Designing a nanobody against ribosomal protein bS6

The target is bS6, a protein of the small ribosomal subunit, from Alphaproteobacteria. All structures and binding effects here are predicted by computer, not measured.

Target sequence: MAFYETVFIVRQDVSAKQVEAITEELSNIIVEGGGRVAKNEYWGLRQLAYRIQKNRKGHYVLLAIDAPSEAVKEMERRARLNEDIIRIMTVRTEELEEGPSVVMRAKTERGGRGRPRFERERGERRERPERRAE

Starting nanobody: QVQLVESGGGLVQAGDSLRLSCAASGRRIVLLASGWFRQAPGKERERVASINNFDGSTDYADSVKGRFTISRDNAKRTLYLQMNTLKPEDTAVYYCAAEYNFKWAYWGQGTQVTVSS

Here is the predicted structure of the unmutated complex.
Amino acid sequence: MAFYETVFIVRQDVSAKQVEAITEELSNIIVEGGGRVAKNEYWGLRQLAYRIQKNRKGHYVLLAIDAPSEAVKEMERRARLNEDIIRIMTVRTEELEEGPSVVMRAKTERGGRGRPRFERERGERRERPERRAE
Amino acid sequence: QVQLVESGGGLVQAGDSLRLSCAASGRRIVLLASGWFRQAPGKERERVASINNFDGSTDYADSVKGRFTISRDNAKRTLYLQMNTLKPEDTAVYYCAAEYNFKWAYWGQGTQVTVSS
């Protein structure tokens, strides 16, 4: 058993409901392999750095995984066979963040000053994006 | 969490080269991109270079194209900026940053680069 973060990208023309179904499929592979998905987090339909399989955008999804490495390998193997999934990346991590990402709680102050604002925001989650503070 | 520490700054003369390093430590997470930003006195912070962590593609500010090169060594968790043919207008505090969930969420404390004529 180890901890992993996975981000995968679904092609642009897939509906939100289909993205959810794909997320569930990958999560079920982890569970079948004796693991669990502690969190999934939809990061939105976002611009790609370049076109991937004719897509200019893709749906980004984060999974926080606690599983045997073989379950993660099988999930990645099956993800690469899914024609709707255009990219997948997994890293092994020391711990899982099960609540909303810490970036959702990032600081929003000190615009235009010398220090980047990220340093002070170790507290509350925010609904509004930090872009105003940067 | 994720900590970033820059090194390699200093005082150099126009035309010289410097190599900046950014060491990452702490929690491993899927970072979408890594990059270098700079801020000169009295100016807005600007992106200098970035690298996409999914495909390795790079992007540069027009002012540094052809002179600066971003690279990374994943085994060492280290990001680099090779700065060649430095000019006085490159004088700034240089920051390493990492993008998570489409926000530049992690920043180093910065390293000063000063280029004298």

Numbering runs sequentially along each chain, not by an antibody scheme. Target residues are always labelled as such, and all others belong to the nanobody.

The starting design uses all three binding loops. In CDR1, Arg27 forms salt bridges with target Glu5 and Glu97, while Val30 makes a backbone hydrogen bond to target Glu5 and nestles against target Val7, Met89 and Val91. In CDR2, Phe54 covers target Val7, Ile9, Arg87 and Met89, all on strands. In CDR3, Tyr100, Asn101 and Phe102 gather around target Trp43, joined by Leu32 from CDR1.

Each mutant is made from, and compared with, the best design so far, called the parent.

1. Asp55Arg, Phe102Ser and Lys103Phe together make predicted binding much weaker. In the parent, Asp55 hydrogen-bonds to target Tyr50, Phe102 lies against target Trp43, Arg46 and Tyr60, and Lys103 touches target Val103. The mutant cannot be placed reliably on the target. Trading a large ring for serine plausibly removes useful packing, but any of the three could be responsible.

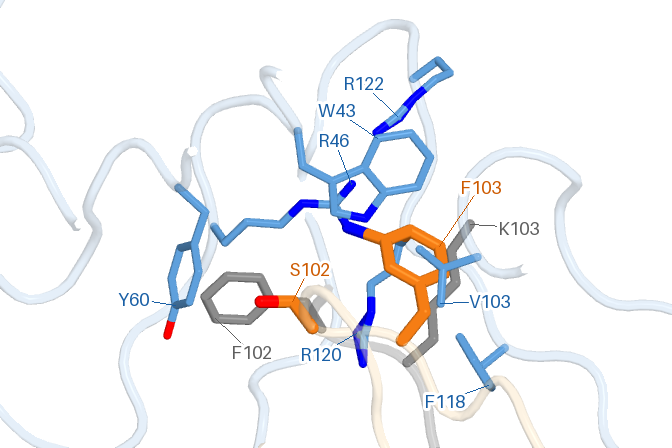
Lys103Phe and Phe102Ser near target Trp43, Arg46, Tyr60 and Val103, with old side chains gray, new ones orange and target residues blue. Each close-up shows one of several predicted models, with close polar atoms joined by dashes; some don't hold up in repeat predictions, and the text doesn't count them.

2. Val30Pro brings a predicted loss. Proline still touches target Glu5 and Val7, but no longer target Met89 or Val91. It has no amide hydrogen to donate, and the backbone hydrogen bond to target Glu5 disappears. Ile29 and Tyr100 also stop packing against that glutamate, suggesting that valine helps seat the surrounding loops.

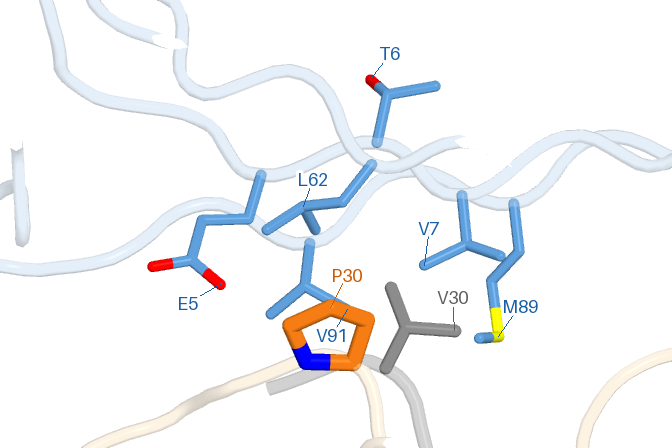
Val30Pro beside target Glu5, Val7, Met89 and Val91.

3. With Ile29Lys, Phe102Glu and Ala105Ile, computed binding goes down. New salt bridges do form, from Lys29 to target Glu5 and Glu97 and from Glu102 to target Arg46. But Arg27 loses its bridge to target Glu5, position 102 leaves target Trp43 and Tyr60, and positions 100 and 105 come away from target Val103. The added charge pairs apparently do not repay what is lost.

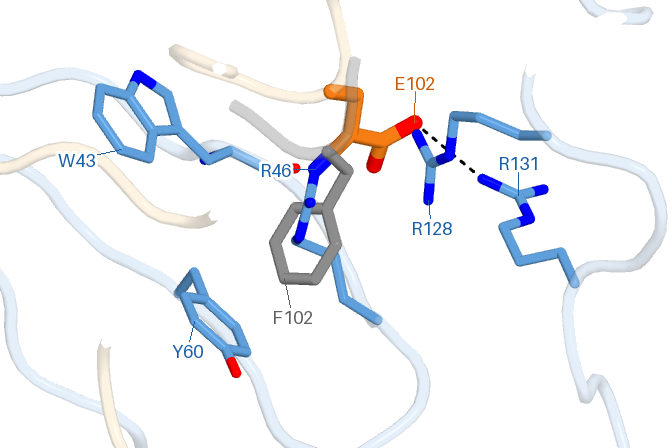
Phe102Glu near target Trp43, Arg46 and Tyr60.

4. The pair Arg27Glu and Arg28Gln is predicted to be very damaging, and no dependable binding arrangement emerges. Arg27 normally sits among target Glu5, Glu95 and Glu97, so a glutamate there probably turns attraction into repulsion. Arg28 bonds to target Thr93 through its backbone, which glutamine could also do, though its share of the loss is unknown.

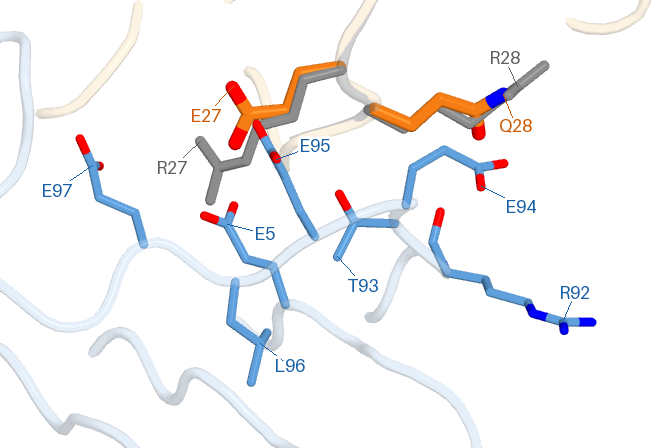
Arg27Glu and Arg28Gln laid onto the parent's pose, with target Glu5, Thr93, Glu95 and Glu97.

5. Tyr100Leu has a strongly negative predicted effect. Tyrosine does two jobs here, hydrogen-bonding to target Glu5 and resting against target Trp43 and Val103. Leucine offers neither a hydroxyl nor a flat ring. Its own contacts are uncertain, but hydrophobic character alone seems insufficient at this CDR3 position.

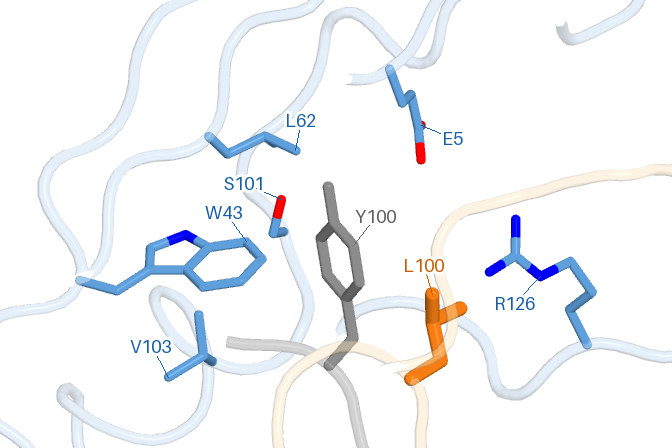
Tyr100Leu among target Glu5, Trp43 and Val103.

6. Asn52Asp makes predicted binding stronger. This CDR2 asparagine only grazes target Ala49. In the shifted complex, aspartate packs against that alanine and forms a salt bridge with target Arg132. The two side chains are nearly the same size, so the negative charge is the likely cause. This mutant becomes the parent.

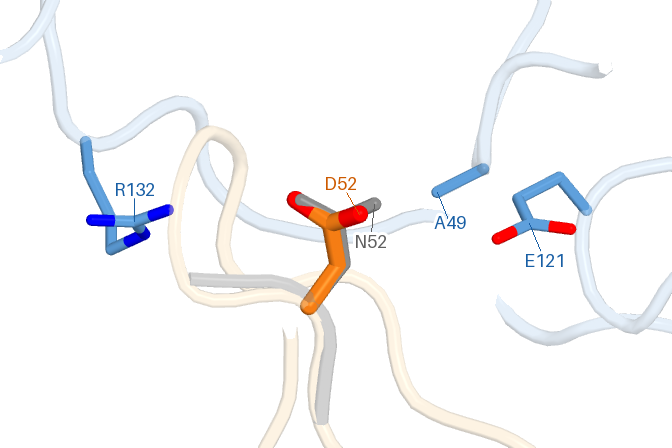
Asn52Asp with target Ala49 and Arg132, the old binder laid onto the new pose.

7. With Ile29Leu, Glu99Met and Phe102Pro, computed binding goes up. Glu99 has no steady partner, whereas Met99 reaches target Tyr50, as Ala33 and Asp52 now do too. Pro102 keeps the phenylalanine's contacts with target Trp43, Arg46 and Tyr60, and may stiffen CDR3. Leu29 sits more loosely by target Glu5, and Leu32 trades target Trp43 for target Val7. Better packing around the tyrosine is a plausible explanation, though no single mutation can take the credit. All three carry forward.

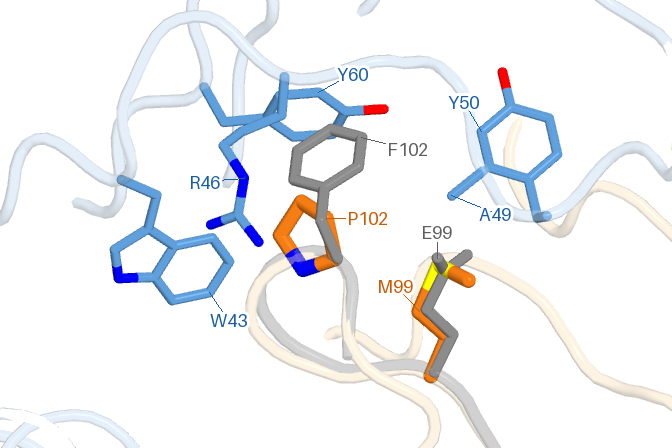
Phe102Pro and Glu99Met with target Trp43, Arg46, Tyr50 and Tyr60, the old binder laid onto the new pose.

8. Lys103Arg is predicted to be tolerated, with binding about unchanged. In the current parent, the lysine lies near the like charges of target Arg46 and Lys107. Arginine touches target Phe118 instead, but it keeps the positive charge, and the new contact brings no evident benefit. The parent retains lysine.

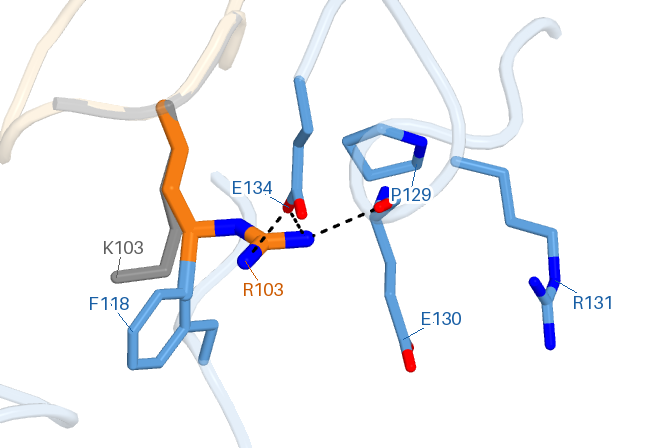
Lys103Arg near target Phe118, Glu130 and Arg131.

9. Arg28Lys and Phe54Ile produce a large predicted loss. Lys28 keeps the backbone hydrogen bond to target Thr93 but drops the one to target Glu94. Phe54 by now spans target Ile9, Arg87, Ile88 and Met89, and isoleucine reaches only the arginine and methionine. Both loops give something up, so this mutant alone cannot divide the blame.

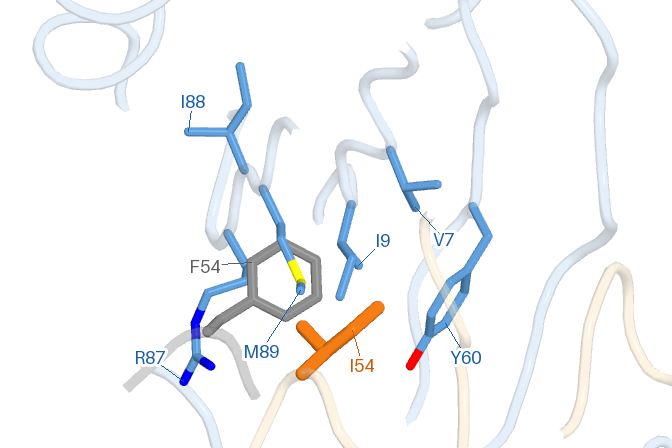
Phe54Ile against target Ile9, Arg87, Ile88 and Met89.

10. Predicted binding is weaker with Ser50Gly, Phe54Leu and Asp59Thr, all in CDR2. Position 50 only brushes target Tyr50 before and after, while Thr59 gains a contact with that ring. Leu54 loses target Ile9 and Ile88, as isoleucine does, making the missing aromatic surface the leading suspect.

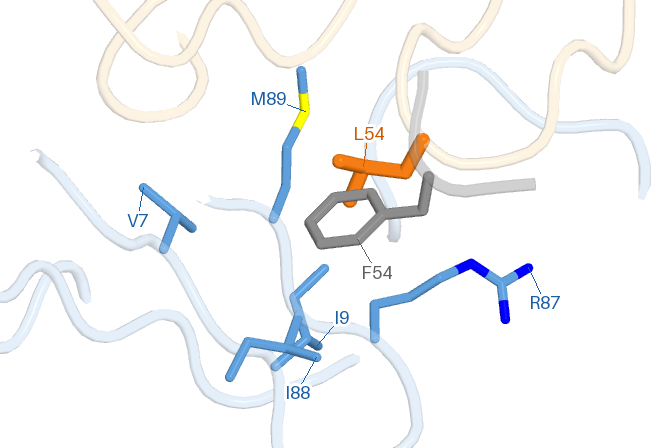
Phe54Leu against target Ile9, Arg87, Ile88 and Met89.

11. Asp52Arg and Asn101Val send computed binding sharply down. In this parent, Asp52 pairs with target Arg51 and Arg87. Arginine still touches target Tyr50 but forfeits both salt bridges and brings positive charge to a positive patch. Val101 keeps target Trp43 and Val103 and adds target Arg46, so the charge reversal looks the likelier problem.

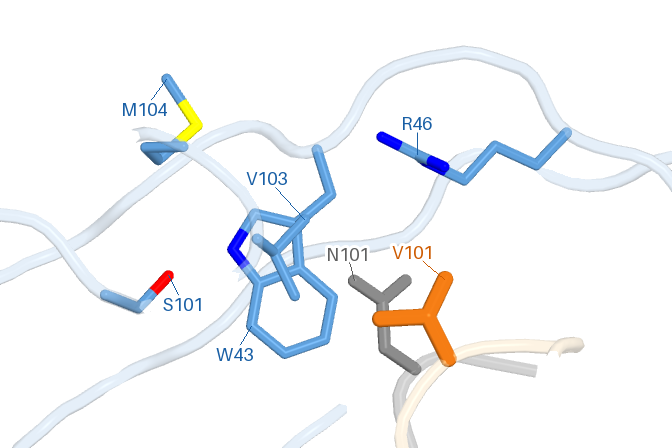
Asn101Val beside target Trp43, Arg46 and Val103.

12. For Val30Tyr, Asn101Tyr and Lys103Val, the predicted effect is strongly negative, and the modelled complex is too uncertain to read. Val30 normally fits closely against the target's strands, and Asn101 meets target Trp43 and Val103. Tyrosine may be too bulky at either site. Any relief from removing the lysine near target Arg46 and Lys107 is not enough.

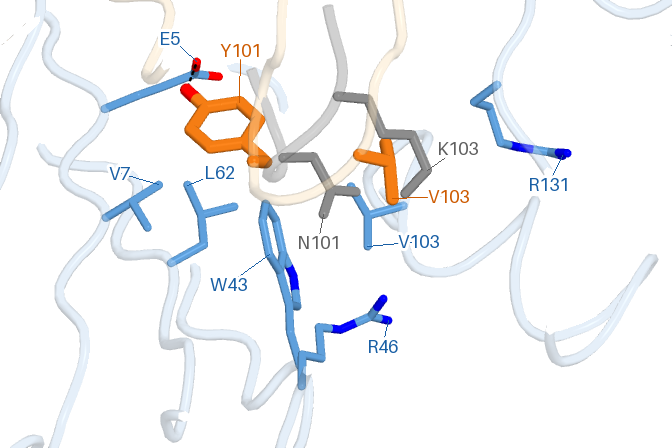
Asn101Tyr and Lys103Val near target Trp43, Arg46 and Val103.

13. Phe54Ile, this time alone, makes predicted binding much weaker. Isoleucine holds on to target Arg87 but loses target Ile9, Ile88 and Met89, while Ala33 and Asp52 slip off target Tyr50. This mutation is thus sufficient for a large loss without Arg28Lys. A short, branched side chain apparently cannot cover the surface that the ring does.

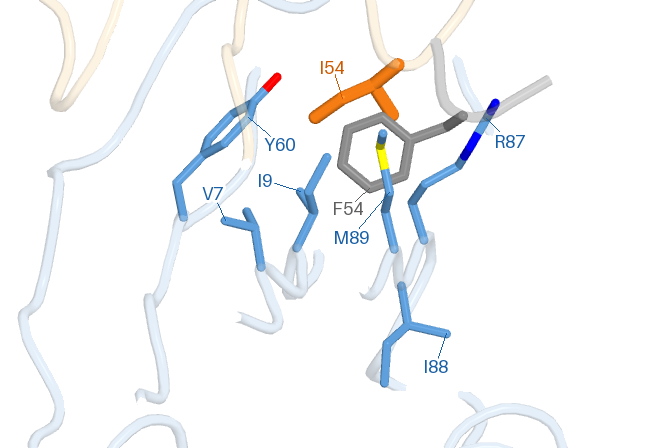
Phe54Ile with target Val7, Ile9, Arg87, Ile88 and Met89.

14. Val30Asp is predicted to be severely damaging, leaving no trustworthy placement of the nanobody. Valine's neighbours include the nonpolar target Val7, Met89 and Val91, along with target Glu5. Aspartate would have to shed water to enter that greasy spot and then sit beside another acid, which probably explains the result.

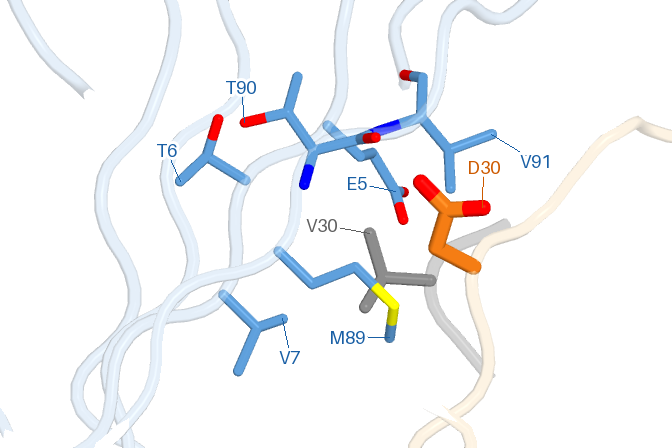
Val30Asp laid onto the parent's pose, with target Glu5, Val7, Met89 and Val91.

15. Combining Leu29Val with Phe54Leu gives a large predicted loss. Val29 makes firmer contact with target Glu5 than leucine does, but Leu54 again fails to reach target Ile9 and Ile88. That fits a need for the ring, although the contacts do not explain why this loss exceeds that of mutant 10.

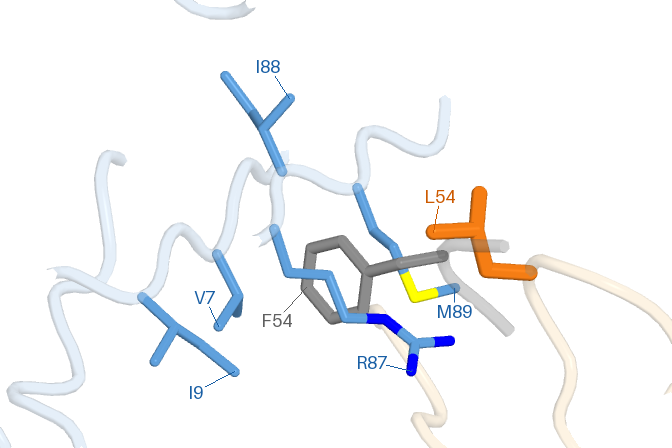
Phe54Leu with target Val7, Ile9, Arg87, Ile88 and Met89.

16. Asp55Gln and Asp59Trp weaken predicted binding. Asp55 forms salt bridges with target Arg51 and Arg87, whereas neutral glutamine only hydrogen-bonds to and leans on the latter. Asp52 loses its bridge to target Arg87 as well. Trp59, like the aspartate it replaces, finds no lasting contact, so lost charge pairing is the simplest reading.

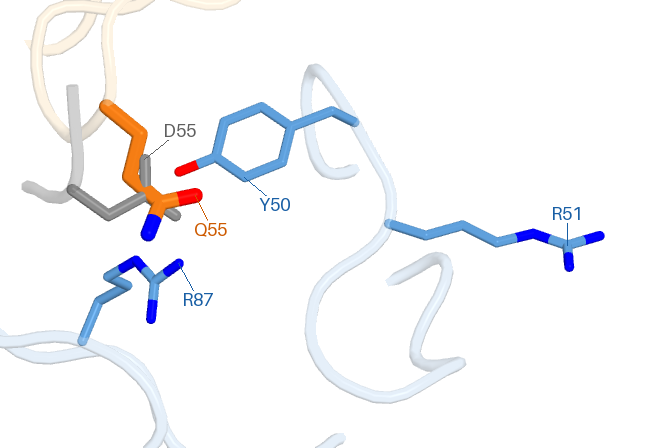
Asp55Gln near target Tyr50, Arg51 and Arg87.

17. Leu29Asp plus Leu31Met has a negative predicted effect. Position 31 just skims target Met89 either way, but Asp29 places a negative charge close to target Glu5. Tyr100 loses its hydrogen bond to that glutamate, and Arg28 its backbone bond to target Thr93. Repulsion may be unsettling this side of the interface.

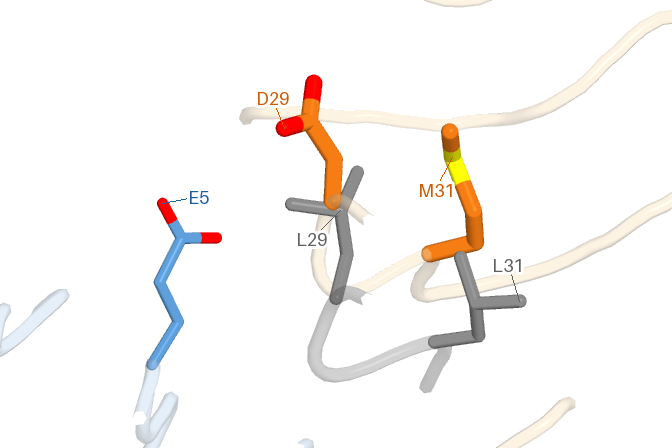
Leu29Asp and Leu31Met with target Glu5.

18. Leu29Ile plus Ser34Asp yields a predicted gain. The restored isoleucine packs against target Glu5, which leucine hardly reaches, while position 34 has no steady target contact before or after. As the nanobody shifts, Arg27 settles against target Glu95, Asn53 meets target Met89, and Tyr100 leaves target Glu5 and gains target Ser101. The contacts do not reveal which mutation matters more, and both are kept.

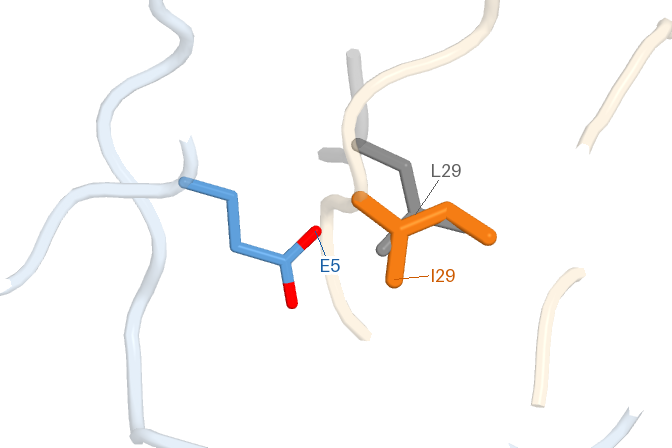
Leu29Ile beside target Glu5.

Mutant 18 is the best design overall, with much stronger predicted binding than the start and a confidently modelled interface. It carries Ser34Asp, Asn52Asp, Glu99Met and Phe102Pro, with position 29 back at isoleucine.

Final nanobody: QVQLVESGGGLVQAGDSLRLSCAASGRRIVLLADGWFRQAPGKERERVASIDNFDGSTDYADSVKGRFTISRDNAKRTLYLQMNTLKPEDTAVYYCAAMYNPKWAYWGQGTQVTVSS

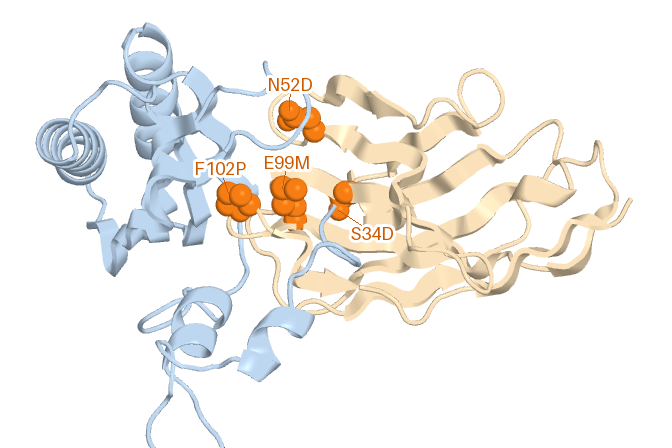
The final complex, with the target pale blue, the nanobody pale orange and side chains that differ from the start as orange spheres.

What does this target want from a binder? The predictions favor well-fitted nonpolar side chains on its strands: a compact valine at 30 against target Val7, Met89 and Val91, with its backbone bonded to target Glu5; a phenylalanine at 54 reaching target Ile9 and Ile88; and a tyrosine at 100 against target Trp43 and Val103. Position 102 need not be aromatic, since proline also covers target Trp43, Arg46 and Tyr60.

Around that core, they favor matched charges, with Arg27 facing target Glu5 and Glu97, and Asp52 and Asp55 facing target Arg87. Met99 and Asp34 accompany predicted gains, but neither is tested alone or holds a steady contact in the final complex.

The clearest things to avoid are proline or aspartate at 30, isoleucine at 54 and leucine at 100. The combined mutants also argue, less directly, against acids at 27 or 29, leucine at 54, serine or glutamate at 102, and removing the negative charge at 52 or 55.